Mutations in a helical minibinder against a Brevibacillus transporter

The target was a Brevibacillus protein annotated as a transporter, possibly a single domain of it. The binding site lay on a set of strands bearing aromatic and small side chains, with a few charged residues and a proline-rich loop alongside.

Target sequence: MAYNFPPGPPGGGNFPGPPPGPPPSTIPFRGFQQQRFSSFRPCLFRNTFVWLRNGNQFWFYPVFVVPGGASGYRWTGNRWRFYALEIRRVEHFACF

Starting 82-residue minibinder: SQEEEEEELEDDRNILLTLKFMSNDIESIKNKNIPLKVVEILKYVLEIHRREIAKLKHPSKETLDLFKHVKKETKKLDARFQ

In silico complex, binder last:
Amino acid sequence: MAYNFPPGPPGGGNFPGPPPGPPPSTIPFRGFQQQRFSSFRPCLFRNTFVWLRNGNQFWFYPVFVVPGGASGYRWTGNRWRFYALEIRRVEHFACF
Amino acid sequence: SQEEEEEELEDDRNILLTLKFMSNDIESIKNKNIPLKVVEILKYVLEIHRREIAKLKHPSKETLDLFKHVKKETKKLDARFQ
């Protein structure tokens, strides 16, 4: 089904926004993963660890997927900040 | 501060970029049968953008105008399910 989206975020009754707390404290092991994705669609509303091609790494929480990327929230180390991410910058990502 | 102003400008640009993609997505699907779930997702994401725009001291006119446009188009899609 072309328009089948994953379920909405947890926390019923809340308005949309970033996750209420920080991402996992442990950086995931990159070597083993369930599936490589060509888009962030499977990771919508899930904590997603991103490895950029330039070597930067961060937790990301995608809330909207477009053909060239996704937007959502990037963990800065102390808060979630709204961020738009182009998939061409991404070497790898994994969601949990 | 100058750092705070630069962060706000960056936030405005990220919001605007996402709204442009939303507008394009809506244009691509407006002539198709779409499930209610798609409209629910659009409304959810639109509310995220409303909240982020509300945090800006000086949101750009381009961002405000595009938000209003995307909101209007989303309401048209929602009206199909009235």

The binder's first helix lay across target Phe64, Val66, Ser71 and Phe82 to Ala84, with its acidic residues paired to target Arg79 and Arg81. Its second helix also met target Phe64 and Phe82 and reached the loop at Phe15 and Pro16. Each candidate was made from the best design so far, called the template, and compared with it. All structures and effects on binding were computed, and none was measured.

The first candidate combined p.Asp25Tyr, p.Ile41Thr, p.Leu42Val and p.His58Lys, and it scored above the starting design. Binder Tyr25 only grazed target Met1 and Val66, but removing a carboxylate from this nonpolar area may have helped. Binder residue 41 moved from target Phe5 to Tyr3, while residues 42 and 58 made no lasting contact. Binder Phe21 gained target Gly69 and Ala70, and binder Thr18 lost its hydrogen bond to target Ser71. No single mutation could be credited, and all four entered the template.

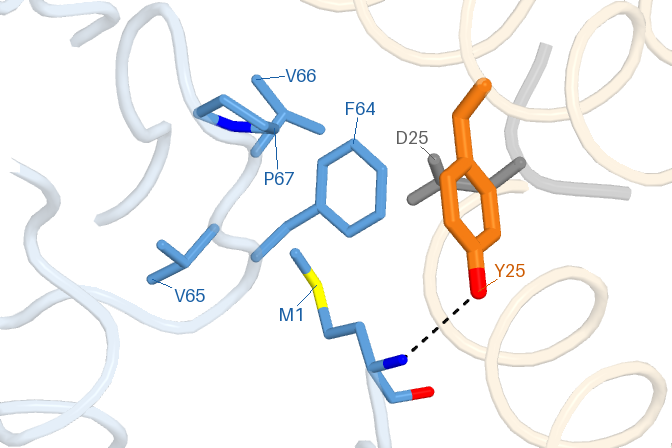
The p.Asp25Tyr site near target Met1, Phe64 and Val66, with the old side chain in gray, the new one in orange and target residues in blue. These views use one predicted model apiece and draw its polar contacts as dashes; some don't hold up in repeat predictions, and the text doesn't count them.

With p.Asn14Asp alone, the design came out behind in the prediction. Binder Asn14 had rested on target Tyr83 and Ala84 and hydrogen-bonded to the Ala84 backbone, whereas Asp14 kept only Tyr83. Aspartate has a similar shape, but it lacks the amide donor and is costlier to bury, either of which could explain the decline.

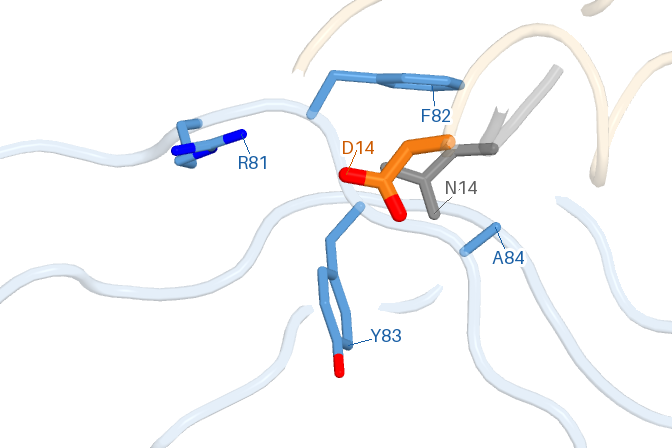
The p.Asn14Asp site beside target Arg81, Phe82, Tyr83 and Ala84.

A candidate bearing p.Glu10Gly, p.Lys37Arg, p.Ile48Asp and p.Arg51Lys scored about level with the template and was not kept. In a shifted pose, binder Arg37 formed new hydrogen bonds to the backbone of target Phe5 and Pro6. Binder residue 48 loosened from target Phe82, however, and residue 51 left target Phe15. The gains and losses may have cancelled.

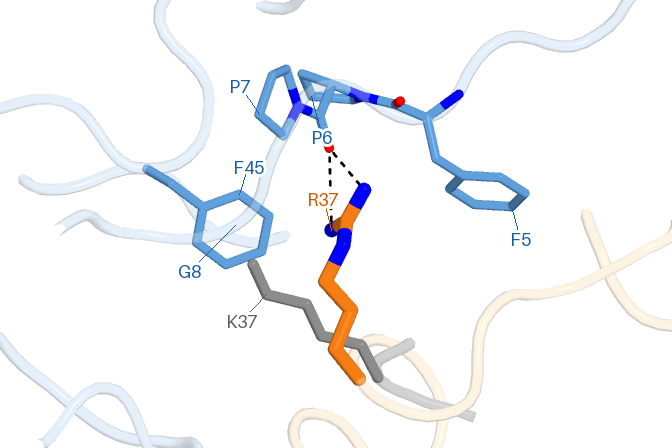
The p.Lys37Arg site near target Phe5 to Gly8, with the old binder laid onto the new pose.

Together, p.Glu7Tyr, p.Asp11Tyr, p.Thr18Met and p.Glu47Val scored far below the template. The binder could not be placed reliably, so its new contacts were unknown. In the template, binder Glu7 and Asp11 had both engaged target Arg81, and binder Thr18 had sat against target Ser71 and Phe82. Lost charge pairing and crowding by methionine were both plausible causes.

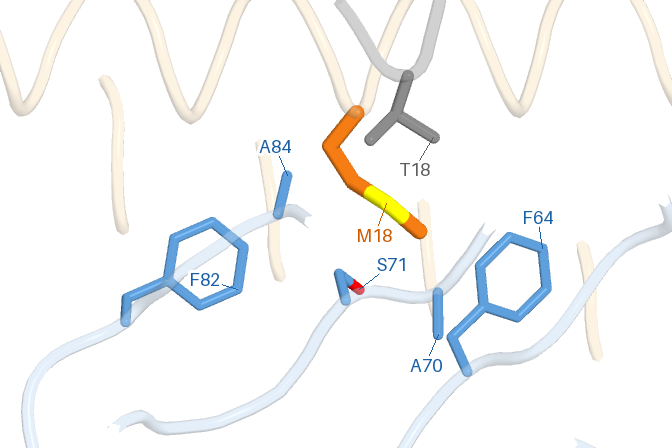
The p.Thr18Met site among target Phe64, Ser71, Phe82 and Ala84.

The set p.Glu10Gln, p.Asn14Arg, p.Val45Arg and p.Glu52Lys came out far behind in the prediction, with no dependable binding geometry. It put long cationic side chains where binder Asn14 had met target Tyr83 and Ala84, Val45 had met target Phe64, and Glu52 had met target Phe82. This largely nonpolar surface may have accommodated their bulk and charge poorly.

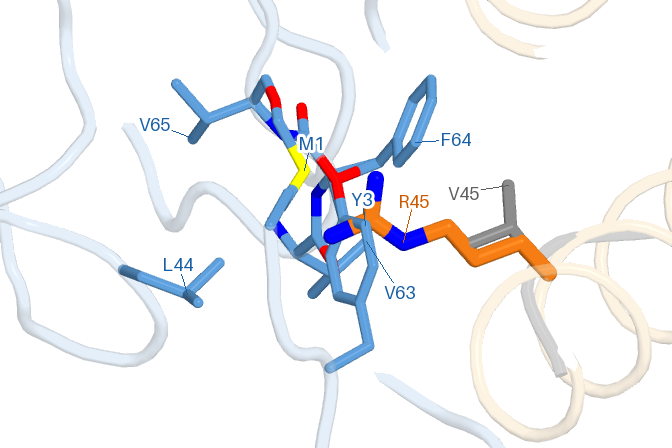
The p.Val45Arg site near target Val63, Phe64 and Val65, with the variant laid onto the template's pose.

Introducing p.Glu7Lys, p.Tyr44Gln, p.Ile48Ser and p.Arg51Ile left the prediction essentially unchanged, and the template stayed. The binder shifted, bringing Gln44 to target Gly13 and Ser48 to target Phe15, while Ile51 made no stable contact. Binder Lys7 lay near the like charge of target Arg79. Binder Thr18 regained target Phe64 and its hydrogen bond to Ser71, perhaps compensating.

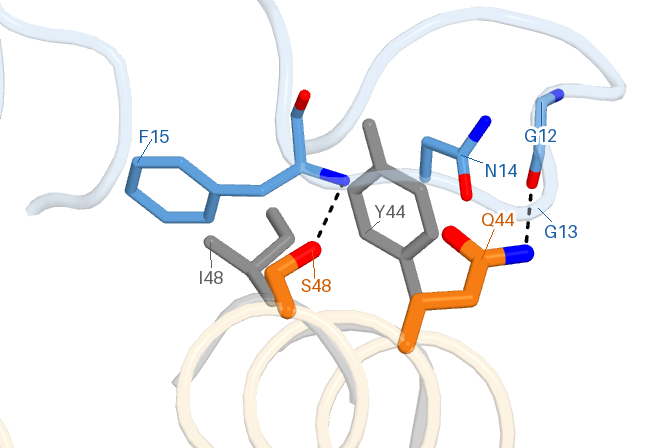
The p.Tyr44Gln and p.Ile48Ser sites near target Gly12 to Phe15, with the old binder laid onto the new pose.

The combination of p.Thr18Val, p.Met22Ile, p.Thr41Leu and p.Glu52Trp scored far below the template and gave no trustworthy pose. Binder Thr18 and Glu52 had both touched target Phe82, Met22 had touched target Phe64, and Thr41 had touched target Tyr3. With so much packing altered at once, this candidate alone could not identify the cause.

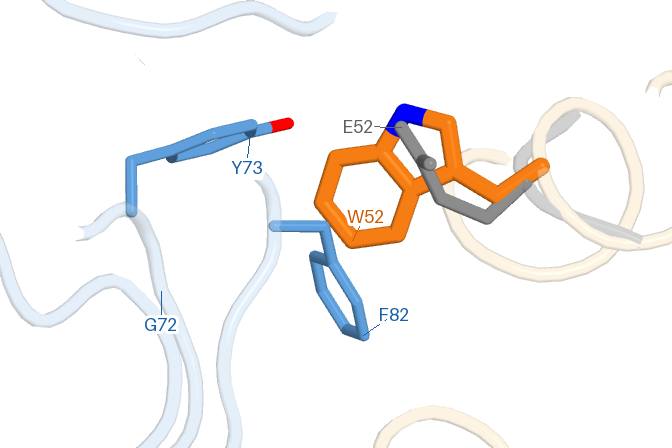
The p.Glu52Trp site near target Tyr73 and Phe82, with the variant laid onto the template's pose.

On its own, p.Thr18Val came out far behind in the prediction. The binder again had no reliable placement, so this mutation could have sufficed for the preceding result. Valine nearly matches threonine in shape but has a methyl in place of the hydroxyl, suggesting that a polar group was needed beside target Ser71. That hydrogen bond appeared in some related models but not in the template itself, which left the explanation tentative.

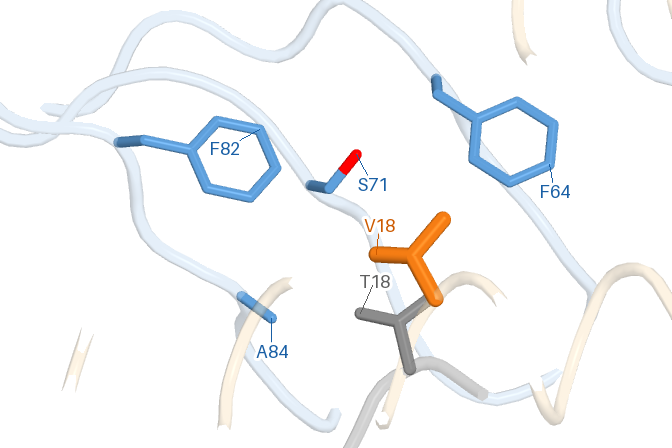
The p.Thr18Val site with target Phe64, Ser71, Phe82 and Ala84.

The p.Phe21Ile candidate scored below the template. The ring of binder Phe21 had covered target Val66, Gly69 and Ala70, whereas isoleucine reached only Val66. Nearby, binder Leu17 lost target Ala84 and Glu86. A flat ring probably suited the shallow surface left by glycine and alanine better than a shorter, branched side chain.

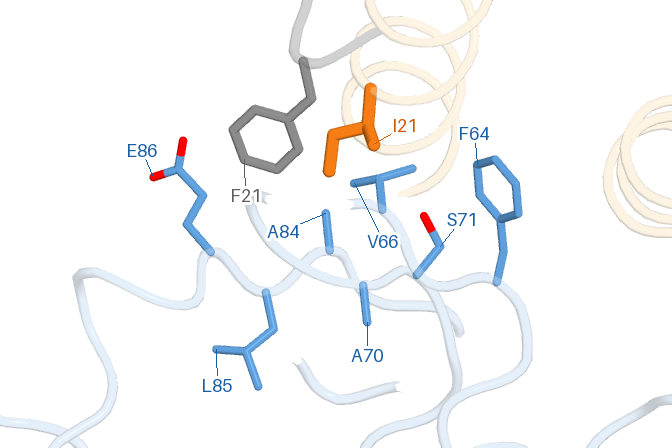
The p.Phe21Ile site near target Val66, Ala70, Ala84 and Glu86.

When p.Leu17Phe, p.Tyr25Arg and p.Glu52Met were combined, the design came out far behind in the prediction, and its pose was too uncertain to read. Binder Leu17 had fitted against target Ala84 and Glu86, where a rigid ring may have been too large. Arginine also returned a charge to the vicinity of target Val66, but neither effect was isolated.

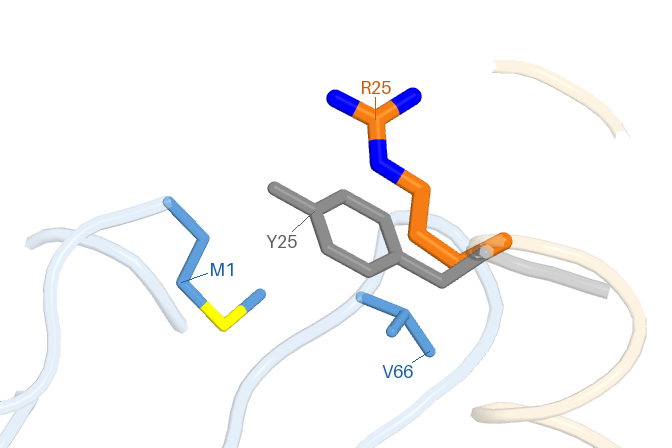
The p.Tyr25Arg site near target Met1 and Val66, with the variant laid onto the template's pose.

A candidate with p.Asn14Leu, p.Leu17Lys, p.Glu47Arg and p.Arg51His scored below the template. Binder Lys17 gained a salt bridge to target Glu86, Arg47 hydrogen-bonded to the target loop backbone, and His51 touched target Pro16. Binder Leu14, however, kept only target Tyr83, losing both packing and hydrogen bonding at Ala84. The added polar contacts may have been worth less than that close fit to the strand.

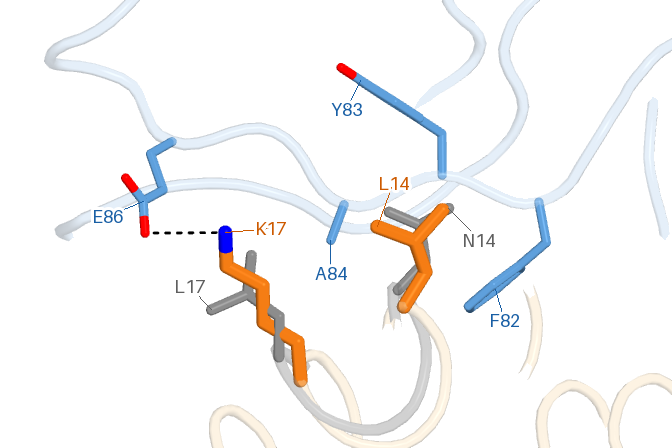
The p.Leu17Lys and p.Asn14Leu sites along target Phe82, Tyr83, Ala84 and Glu86.

The single mutation p.Arg51Asn scored on a par with the template and was not adopted. Binder Arg51 had lain against target Phe15, which the shorter asparagine did not reach, and binder Ile48 also lost target Phe82. Both contacts therefore seemed dispensable in this setting.

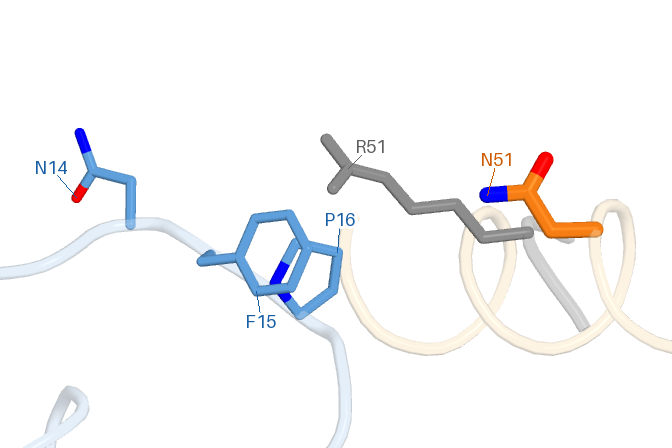
The p.Arg51Asn site near target Asn14, Phe15 and Pro16.

Combining p.Asn14His, p.Ile15Lys, p.Tyr25His and p.Glu52Met put the design behind in the prediction. Binder His14 preserved the hydrogen bond to target Ala84, His25 met target Val66, and Lys15 and Met52 both touched target Phe82. Binder Ile48 and His49 lost that ring. A lysine charge beside it may have been unfavorable, but the contacts did not clearly explain the result.

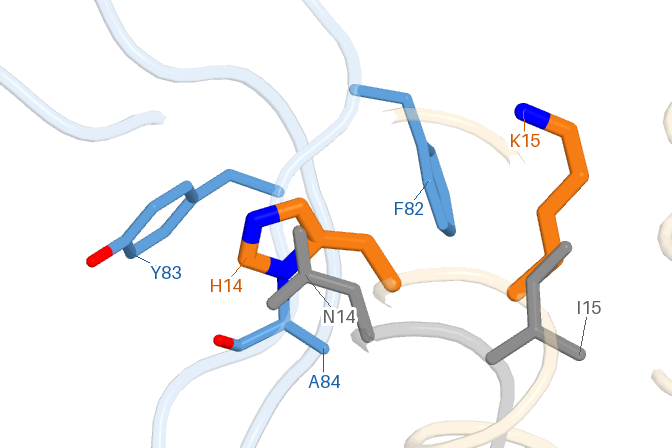
The p.Asn14His and p.Ile15Lys sites beside target Phe82, Tyr83 and Ala84.

Tested alone, p.Glu52Ile made no appreciable difference to the prediction, and the template was retained. Binder residue 52 lost its contact with target Phe82, while binder Asn14 gained one and Glu7 paired with target Arg79. Glutamate thus appeared inessential at position 52.

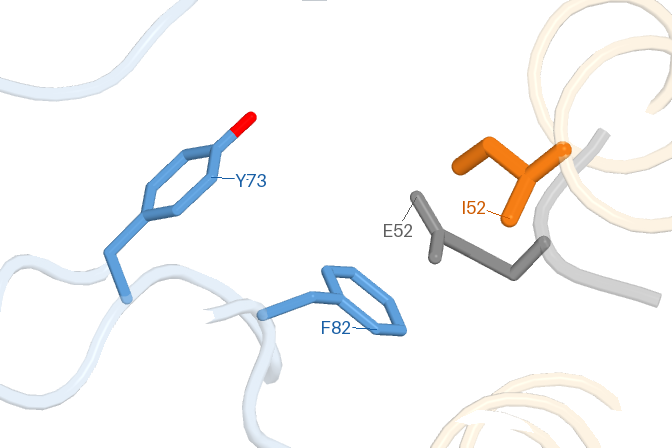
The p.Glu52Ile site near target Tyr73 and Phe82.

A candidate carrying p.Glu8Gln, p.Asn14Val and p.Val38Thr came out ahead in the prediction and became the template. Binder Val14 gave up the backbone hydrogen bond but lay against target Phe82 as well as Tyr83 and Ala84. Binder residues 8 and 38 had no persistent contact before or after. A compact hydrophobic group on the strand was therefore the likeliest source of the gain, although valine was not tested alone.

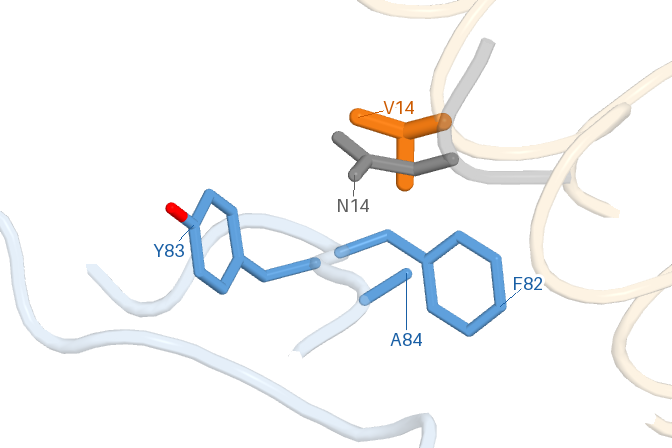
The p.Asn14Val site beside target Phe82, Tyr83 and Ala84.

With p.His49Ala, the design scored far above the template and replaced it. Binder His49 had leaned on target Phe82, whereas alanine made no lasting contact. The pose shifted, so that binder Thr18 hydrogen-bonded to target Ser71, Leu17 regained target Glu86 and Thr41 reached target Phe64. Some contacts lapsed, including that of binder Ile15 with target Phe82. Histidine had perhaps acted as a wedge, and its removal may have let both helices settle more favorably.

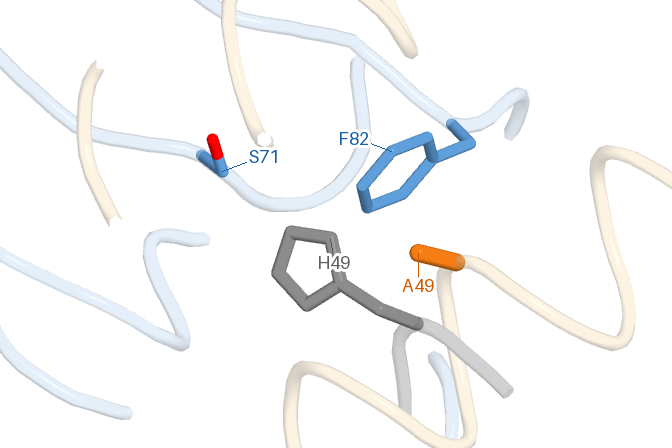
The p.His49Ala site near target Ser71 and Phe82.

The p.Glu7Phe candidate scored about the same as this template and was set aside. Binder Glu7 had formed salt bridges with target Arg79 and Arg81 and a backbone hydrogen bond with Arg81. Phenylalanine kept only the packing against Arg81, and binder Ile48 gained target Pro16. Aromatic rings can interact favorably with arginine, which may have offset the lost ion pairs.

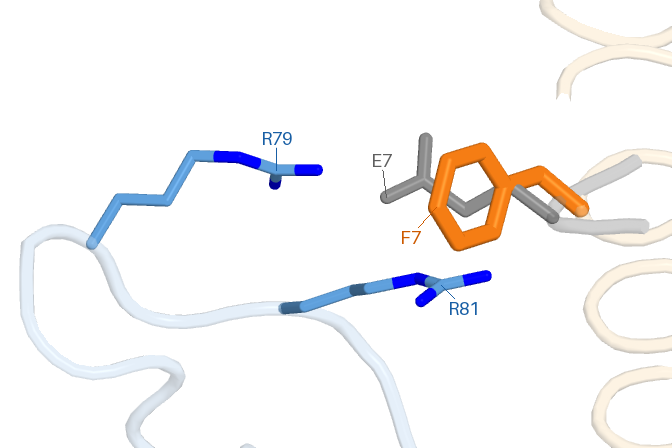
The p.Glu7Phe site beside target Arg79 and Arg81.

Together, p.Glu7Arg, p.Val14Leu, p.Phe21Ile and p.Met22Phe came out far behind in the prediction. Binder Arg7 lost the salt bridges, Leu14 kept only target Tyr83, and Ile21 kept only target Val66. Binder Phe22 still met target Phe64, but Thr41 no longer did. The reduced contacts at positions 14 and 21 echoed earlier candidates with the same substitutions and probably contributed.

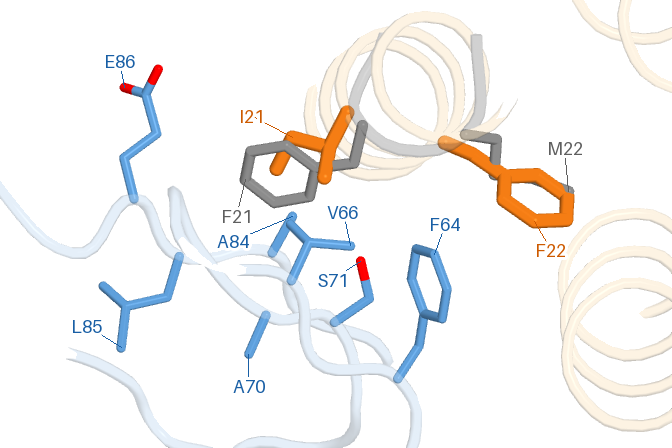
The p.Phe21Ile and p.Met22Phe sites near target Phe64, Val66, Ala70 and Glu86.

The best design overall was the p.His49Ala candidate, which also inherited p.Glu8Gln, p.Asn14Val, p.Asp25Tyr, p.Val38Thr, p.Ile41Thr, p.Leu42Val and p.His58Lys. It scored far above the starting design, and its interface was predicted with confidence.

Final sequence: SQEEEEEQLEDDRVILLTLKFMSNYIESIKNKNIPLKTVETVKYVLEIARREIAKLKKPSKETLDLFKHVKKETKKLDARFQ

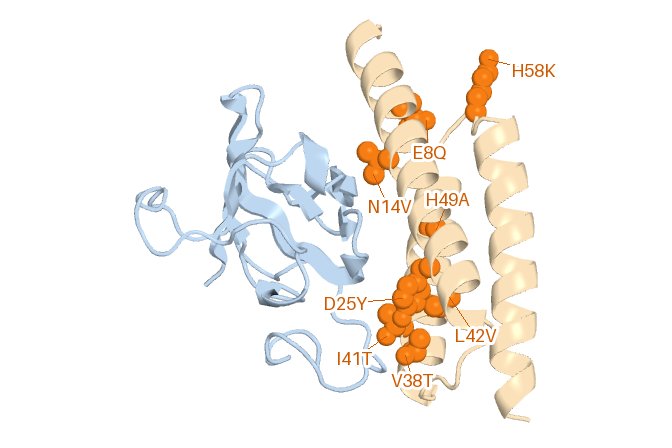
The final complex, with the target in pale blue, the binder in pale orange and side chains differing from the start as orange spheres.

Against this target, the predictions favored a first helix closely fitted to the strands. Single mutations gave the clearest support to threonine at binder position 18, beside target Ser71, and phenylalanine at 21, over target Val66, Gly69 and Ala70. Binder position 14 appeared to suit a compact, uncharged residue such as valine against target Phe82 to Ala84. With less direct evidence, the models favored binder Leu17 on target Ala84 and Glu86, binder Asp11 paired with target Arg81, and uncharged packing around target Phe64 from binder Met22, Tyr25, Thr41 and Val45.

On the second helix, the predictions strongly favored a small alanine over histidine at binder position 49, while Tyr44 and Ile48 covered target Phe15. Binder positions 7, 51 and 52 each tolerated a single substitution that removed contacts, and so seemed less demanding. The changes to avoid, according to the predictions, were removing the hydroxyl at 18, exchanging the ring at 21 for isoleucine, placing aspartate or, less certainly, a bulky residue at 14, and crowding several large or charged side chains onto the target's nonpolar strand surface.